# Shaping a nanobody against ribosomal protein bS6

An exposed beta sheet poses a mixed chemical problem: a binder has to cover nonpolar side chains while accommodating the charges among them. The site on small ribosomal subunit protein bS6 from Clostridioides difficile presented such strands, along with an adjoining loop.

Target sequence: MRNYELVYVVKPNSDEEVREAILNKVKEVVATDGEIVKVDTWGTKKLAYPIAKFTEGFYVLVNFKSAVDVPKEIDRNLKINENVIRHMIVVA

Starting nanobody: QLQLVESGGGLVQAGGSLRLSCTASGFGFVMGWFRQGPGKEREFVASIRWFSGSTNYADSVKGRFTISRDNAKNTLYLQMNSLKSEDTAVYYCAAGDDMREDLLRVPRGYLYWGKGTRVTVSS

Predicted complex (target, then binder):
């Protein structure tokens, strides 16, 4: 089990249902072989640079611990989600 | 488009303290401080993963300098205590979106840079 830090950014025009679905998917994947340590919803913030013409994004931080394959599966799921404009997972 | 503006530099006596500030127009995943002394290359001072708050320091400043952030003011700080003449440099605020450990300490891990603020430590 290793500690991980995920930051992901959702399109600023996404509704609450979209944002909840993304977070629930992350929690679901972590639950297969790990546990959530902390979820911080930072809300809409200005981006460091425009992404797909967006200048803002909805930021979420998730700290979790899990087996090493869990971050790979989260990465796969977030890469294909059209509402996630940026994410990154690192060992914490 | 991210703009970083440093302030707080100046002349200070050895053993003294100084606090640098960097106001950002947006958010990166990582922010940090680098410095460039006379005739030297830009070197890492400190970094912070913005959202988690986790910090990393160069060995030369560990225990003397503290990096911090104020999310409400979108501002990065560097508290510098027990200053030495070797700390004399132009200090740069930097921001990036790569949180990987090996990139936190090198300039290429950062996309945006301020113009710098000069710190001079006299004996």
């Amino acid at each position: 089990m290793r500690n991980y830090e995920l930051v992901y950014v959702v399109k600023p025009n996404s509704d609450e249902e979209v944002r909840e679905a993304i977070l629930n998917k992350v929690k679901e994947v972590v639950a297969t072989d790990g546990e959530i340590v902390k979820v911080d919803t930072w809300g809409t913030k200005k981006l460091a640079y425009p992404i797909a013409k967006f200048t803002e994004g909805f930021y979420v931080l998730v700290n979790f611990k899990s087996a090493v394959d869990v971050p790979k599966e989260i990465d796969r799921n977030l890469k294909i989600n059209e509402n996630v404009i940026r994410h990154m997972i690192v060992v914490a | 488009q991210l703009q970083l503006v440093e302030s707080g530099g100046g002349l200070v006596q050895a053993g003294g303290s100084l606090r640098l500030s960097c106001t950002a127009s947006g958010f990166g995943f990582v922010m940090g401080w680098f410095r460039q002394g006379p005739g030297k290359e830009r070197e890492f001072v400190a970094s912070i993963r913005w959202f988690s708050g986790s910090t990393n320091y160069a060995d030369s400043v560990k225990g003397r300098f503290t990096i911090s952030r104020d999310n409400a003011k979108n501002t990065l700080y560097l508290q510098m205590n027990s200053l030495k003449s070797e700390d004399t440099a132009v200090y740069y605020c930097a921001a990036g979106d790569d949180m990987r450990e090996d990139l936190l300490r090198v300039p290429r891990g950062y996309l945006y840079w301020g113009k710098g603020t000069r710190v001079t430590v006299s004996s």

All structures and outcomes here were computed, not measured. Numbering is sequential along each chain, not by an antibody scheme, and residues belong to the binder unless assigned to the target.

## 1. Positions 27 and 28

Let's talk about phenylalanine 27 to tyrosine with glycine 28 to leucine. The pair greatly helped predicted binding. Tyr27 kept the packing on target Lys45 and backbone hydrogen bonds to target Lys46 and Ala48. Leu28 covered target Ala48, which glycine had only grazed, plausibly burying more nonpolar surface. Both were carried forward.

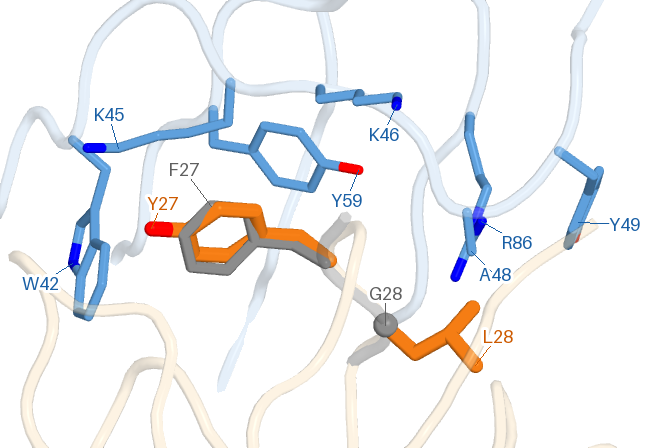
Phenylalanine 27 to tyrosine and glycine 28 to leucine (old gray, new orange) beside target Lys45 and Ala48 (blue). Here and below, any dashes link polar atoms that lie close in one sampled model; the discussion ignores those that don't recur across predictions.

## 2. Position 101

Glutamate 101 to arginine, compared with the running best, was predicted to preserve affinity. Arginine hydrogen-bonded to the backbone of target Ala92, where glutamate had made no lasting contact. Competition from water may have offset the bond's value. The mutation was set aside.

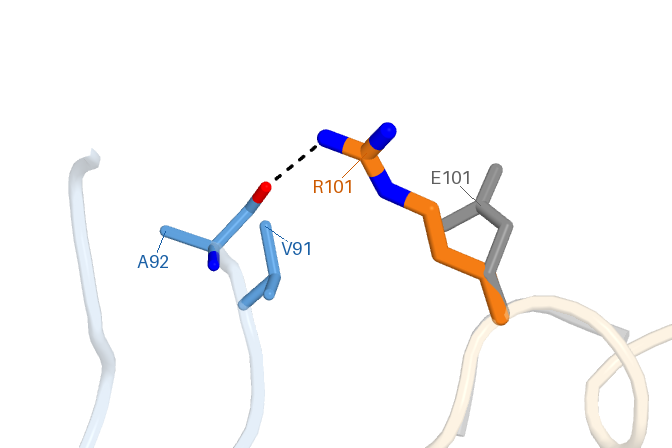
Glutamate 101 to arginine near target Val91 and Ala92.

## 3. Positions 29, 101 and 108

The mutant combining phenylalanine 29 to leucine, glutamate 101 to arginine and arginine 108 to glutamate looked like a predicted improvement. Leu29 kept target Val7 and Met88 but released target Val9 and Arg86. Arg101 again reached target Ala92, and position 108 stayed unengaged. With packing also lost elsewhere, the contacts did not explain the gain. All three were kept.

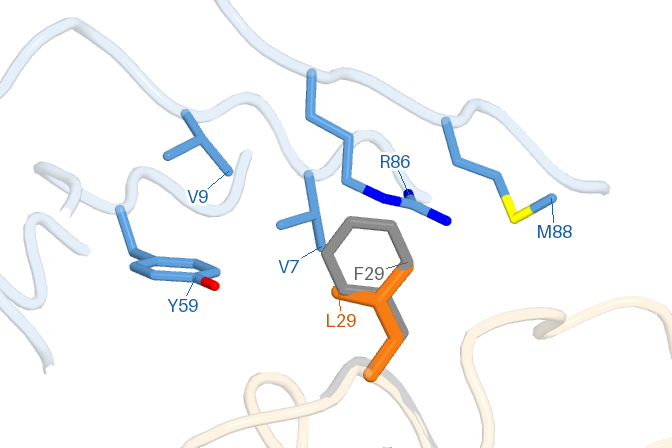
Phenylalanine 29 to leucine near target Val7 and Met88.

## 4. Positions 26 and 50

What glycine 26 to leucine with tryptophan 50 to methionine produced was much weaker predicted binding. Leu26 packed against target Lys46, previously only brushed, while position 50 remained marginal. Tyr27 lost its backbone bonds to the target, suggesting that the loop had shifted.

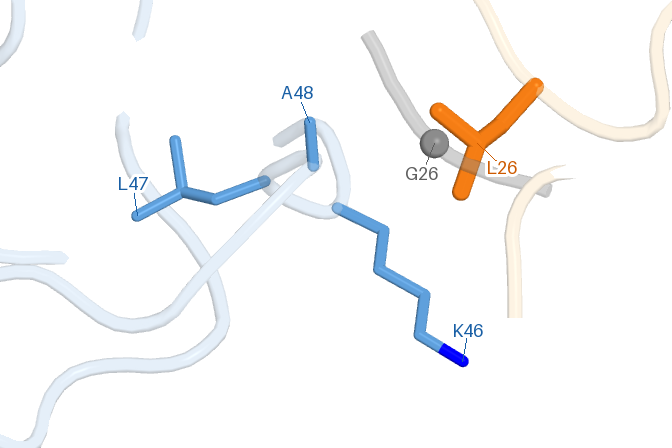
Glycine 26 to leucine beside target Lys46, Leu47 and Ala48.

## 5. Positions 29, 97 and 101

Leucine 29 to lysine, aspartate 97 to tyrosine and arginine 101 to tyrosine, modelled against the target: a large loss in affinity. No reliable pose emerged. Possible causes included placing a charge beside nonpolar target Val7 and Met88, and removing Asp97's salt bridge to target Arg86.

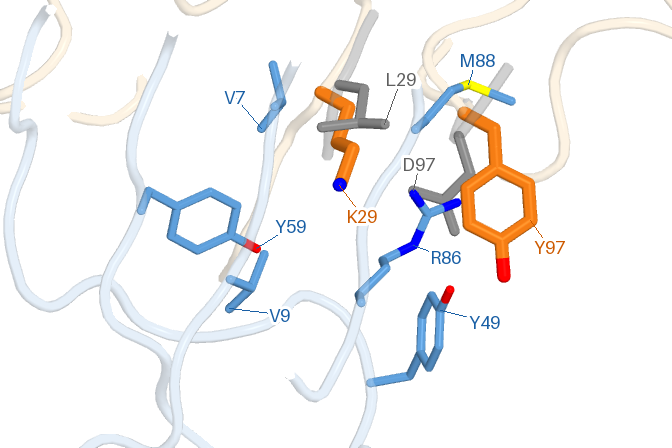
Aspartate 97 to tyrosine and leucine 29 to lysine, overlaid on the earlier pose, near target Val7 and Arg86.

## 6. Position 49

Consider arginine 49 to methionine. It badly hurt predicted binding. Arginine had formed a salt bridge with target Glu5 and a hydrogen bond to the backbone of target Val91. Uncharged methionine made neither, so a long side chain alone appeared insufficient.

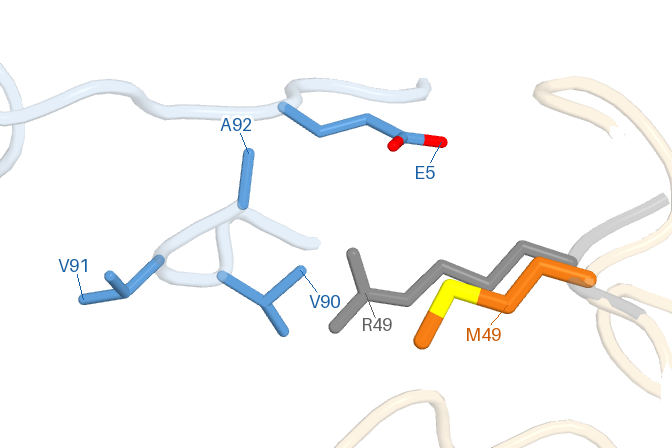
Arginine 49 to methionine near target Glu5 and Val91.

## 7. Positions 97 and 112

Aspartate 97 to glycine with tyrosine 112 to tryptophan was predicted to reduce affinity sharply from the running best. Glycine retained a backbone bond to target Arg86 but lost the salt bridge, along with the hydrogen bond to target Tyr49. Trp112's closer packing on that tyrosine apparently could not replace the carboxylate.

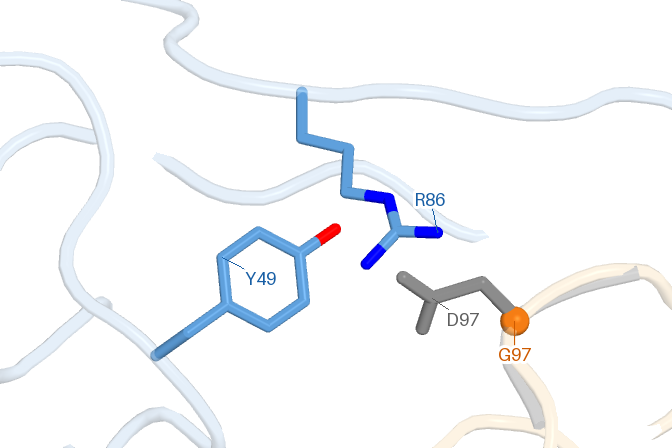
Aspartate 97 to glycine beside target Tyr49 and Arg86.

## 8. Positions 26, 98 and 99

The mutant with glycine 26 to glutamate, aspartate 98 to glutamate and methionine 99 to leucine looked, frankly, like a large predicted setback. Position 98 loosened from target Met88, position 99 left target Glu5, and Glu26 only skimmed target Lys46. Tyr27's backbone bonds disappeared again. No single cause was isolated.

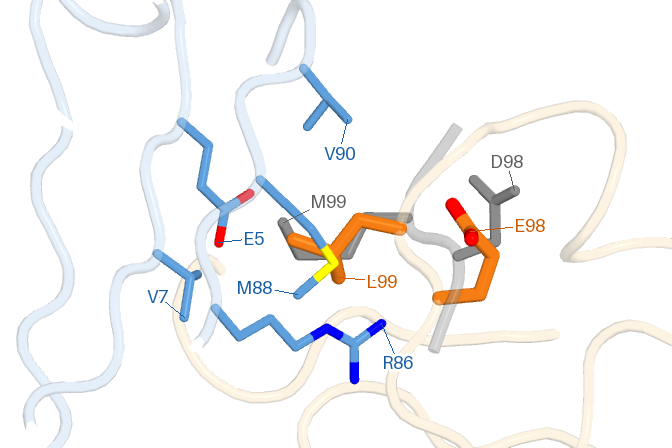
Methionine 99 to leucine and aspartate 98 to glutamate near target Glu5 and Met88.

## 9. Positions 26, 51 and 100

Glycine 26 to asparagine, phenylalanine 51 to isoleucine and arginine 100 to tyrosine produced far weaker predicted binding. The variant could not be placed with confidence. Of the replaced residues, only Phe51 had packed firmly, against target Val7, Trp42 and Tyr59, making the missing ring a plausible cause.

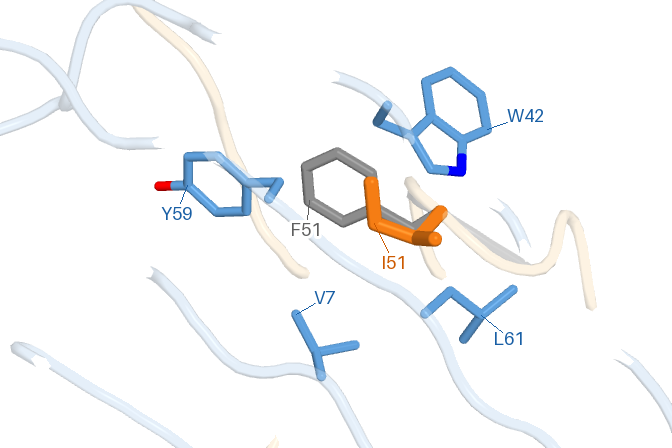
Phenylalanine 51 to isoleucine, overlaid on the earlier pose, near target Trp42 and Tyr59.

## 10. Positions 26 and 27

Glycine 26 to alanine with tyrosine 27 to leucine, modelled against the target: essentially no change in affinity. Ala26 settled onto target Ala48, and Leu27 retained target Lys45. Position 27's backbone bonds vanished here too, so their loss alone probably did not explain steps 4 and 8. Neither mutation was kept.

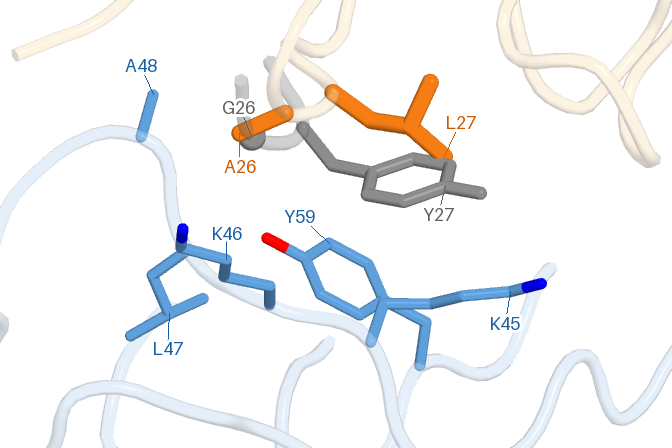
Tyrosine 27 to leucine and glycine 26 to alanine beside target Lys45 and Ala48.

## 11. Position 28

Let's turn to leucine 28 to glycine. It severely hurt predicted binding. Packing against target Ala48 and Tyr49 dwindled to a glancing touch on the alanine. This reversal suggested that Leu28 had driven much of step 1's gain, through nonpolar burial or a less flexible loop.

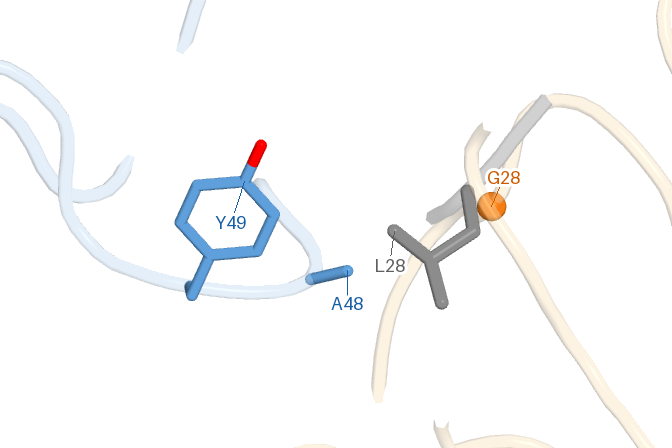
Leucine 28 to glycine beside target Ala48 and Tyr49.

## 12. Positions 27, 49 and 51

Tyrosine 27 to tryptophan, arginine 49 to alanine and phenylalanine 51 to valine were predicted to reduce affinity greatly. Trp27 gained target Trp42 and Tyr59, but Val51 traded target Tyr59 for target Leu61. Both Ala49 and Ser52 lacked the earlier bonds to target Glu5, consistent with the cost of removing Arg49 in step 6.

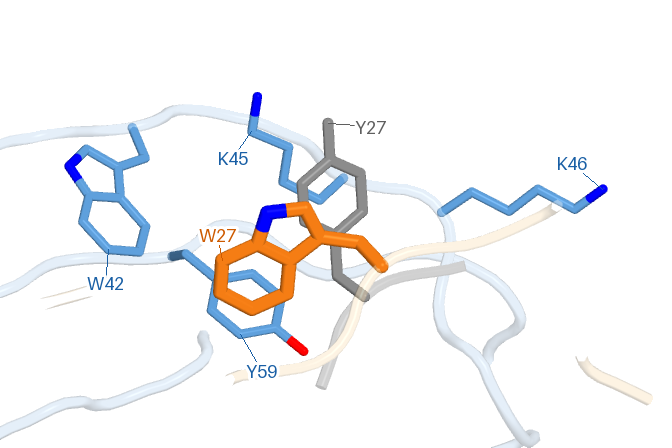
Tyrosine 27 to tryptophan near target Trp42, Lys45 and Tyr59.

## 13. Position 101

Honestly, the arginine 101 to lysine mutant looked like a wash in the prediction. The shorter lysine lost the hydrogen bond to target Ala92, which again seemed dispensable. Arginine stayed.

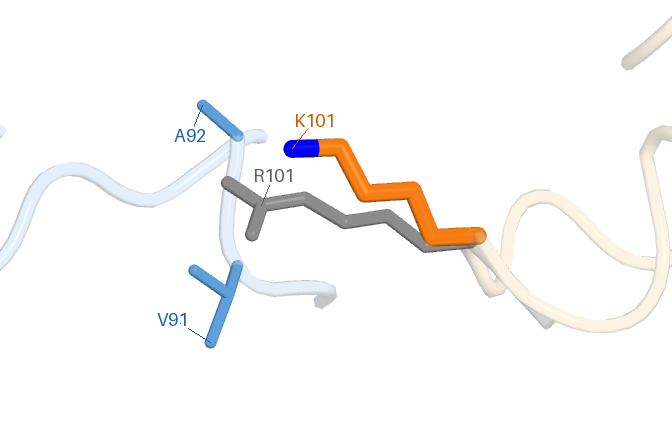
Arginine 101 to lysine near target Val91 and Ala92.

## 14. Position 27

What tyrosine 27 to glutamine produced was tighter predicted binding. Gln27 kept the packing on target Lys45 and backbone bond to target Lys46, lost the bond to target Ala48, and reached target Tyr59. Phe51 and Asn71 newly engaged target Lys45, perhaps because a slim polar neighbor gave it room. This became the running best.

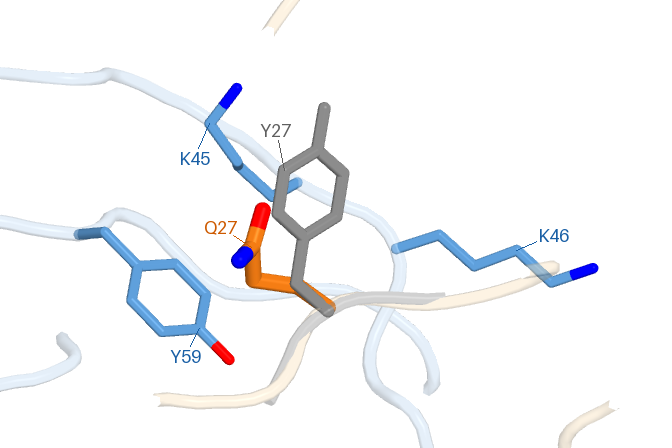
Tyrosine 27 to glutamine beside target Lys45, Lys46 and Tyr59.

## 15. Positions 28 and 29

Leucine 28 to valine with leucine 29 to isoleucine, modelled against the target: a steep loss in affinity. Val28 left target Ala48, and Ile29 left target Val7 and Met88. Both branch close to the backbone, so shape seemed to matter as well as hydrophobicity.

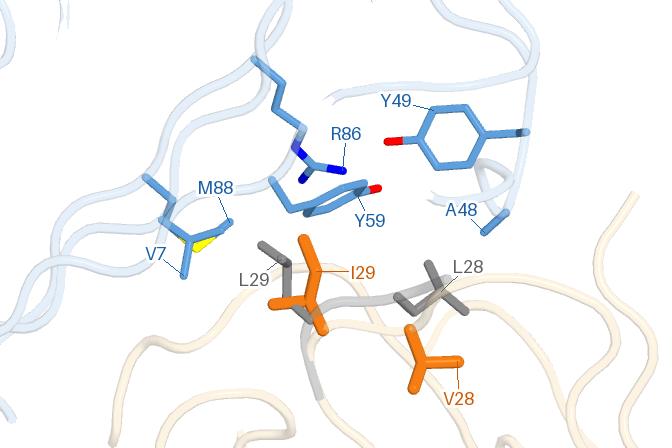
Leucine 29 to isoleucine and leucine 28 to valine near target Val7, Ala48 and Met88.

## 16. Positions 51, 52 and 97

Take phenylalanine 51 to leucine, serine 52 to glutamate and aspartate 97 to glutamate. Together they greatly hurt predicted binding, leaving no dependable pose. Ser52 had hydrogen-bonded to target Glu5, which a glutamate might repel. Removing Phe51's ring or lengthening the acid facing target Arg86 could also have contributed.

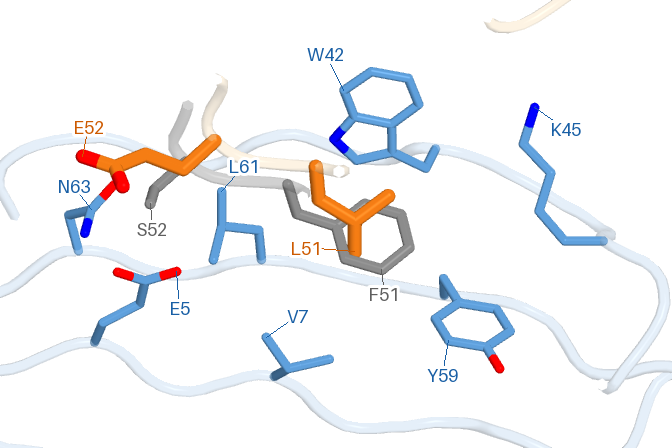
Phenylalanine 51 to leucine and serine 52 to glutamate near target Glu5 and Trp42.

## 17. Positions 28, 49 and 100

Leucine 28 to phenylalanine, arginine 49 to lysine and arginine 100 to serine were predicted to leave affinity far below the running best. Phe28 still covered target Ala48, and position 100 remained peripheral. Lys49 kept the salt bridge to target Glu5 but lost target Val91 and Ala92, hinting that charge alone was not enough, though this mutation was not isolated.

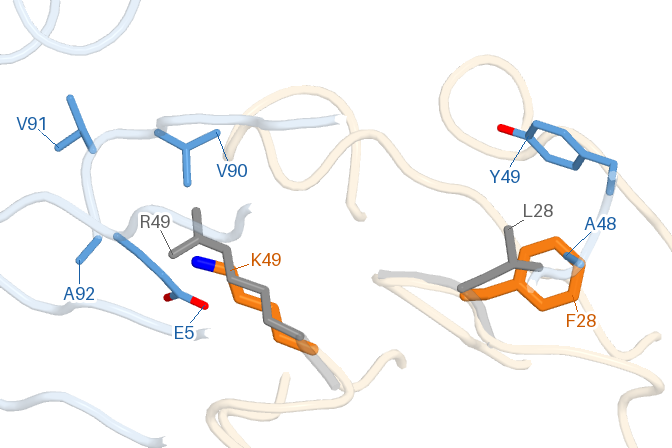
Arginine 49 to lysine and leucine 28 to phenylalanine near target Glu5, Ala48 and Val91.

## 18. Position 51

The phenylalanine 51 to proline mutant looked like a major predicted setback. Proline retained target Trp42 and Leu61 but lost target Val7, Lys45 and Tyr59. It probably could not span the patch, and may also have constrained the backbone.

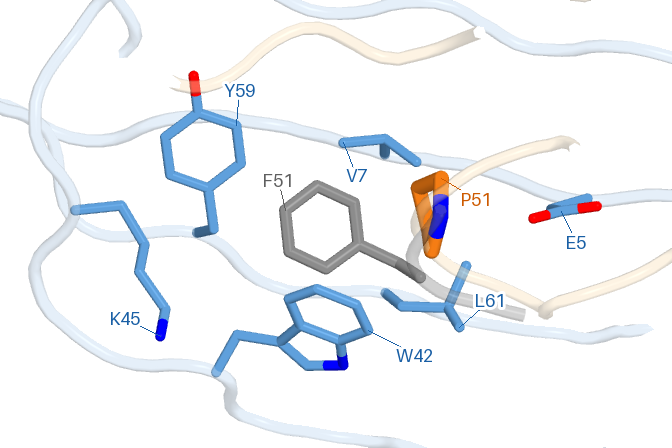
Phenylalanine 51 to proline among target Val7, Trp42, Tyr59 and Leu61.

## 19. Positions 27 and 28

Glutamine 27 to phenylalanine with leucine 28 to glycine produced much weaker predicted binding. Phe27 kept the packing but lost the backbone bond to target Lys46, and Gly28 left target Ala48. Leu29 also disengaged, suggesting that these loop positions supported one another.

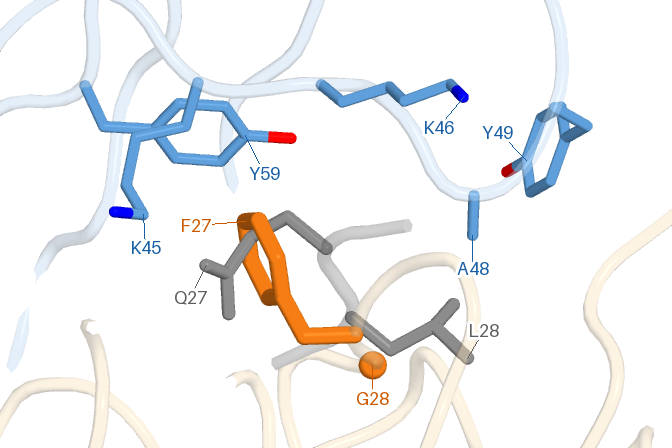
Glutamine 27 to phenylalanine and leucine 28 to glycine beside target Lys46 and Ala48.

## What the target wants

The overall best came from step 14 and was predicted to bind far better than the start, with a confidently modelled interface. Its mutations were Gln27, Leu28, Leu29, Arg101 and Glu108.

Final sequence: QLQLVESGGGLVQAGGSLRLSCTASGQLLVMGWFRQGPGKEREFVASIRWFSGSTNYADSVKGRFTISRDNAKNTLYLQMNSLKSEDTAVYYCAAGDDMRRDLLRVPEGYLYWGKGTRVTVSS

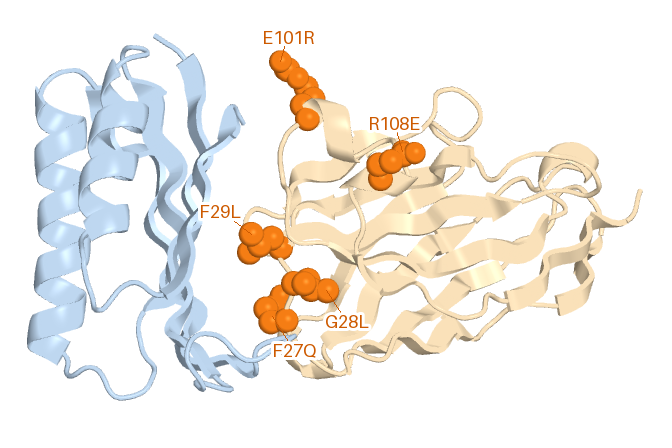
The final complex, with the target pale blue, the binder pale orange and side chains differing from the start as orange spheres.

The predictions favored nonpolar cover flanked by matched charges. Phe51 spread an aromatic ring across target Val7, Trp42, Tyr59 and Leu61, while Leu28 covered target Ala48. Leu29 and Met99 lay against target Val7 and Met88. Arg49 paired with target Glu5, which the small, polar Ser52 also bonded, and Asp97 engaged target Arg86 and Tyr49. Single mutations supported Leu28, Arg49 and Phe51, and favored glutamine over tyrosine at 27; evidence for the other contacts came from combinations. Position 101 was tolerant.

The predictions argued against glycine at 28, removing the charge at 49 and losing the ring at 51. Less directly, they disfavored beta-branched residues at 28 and 29, anything larger than alanine at 26, and replacing Asp97.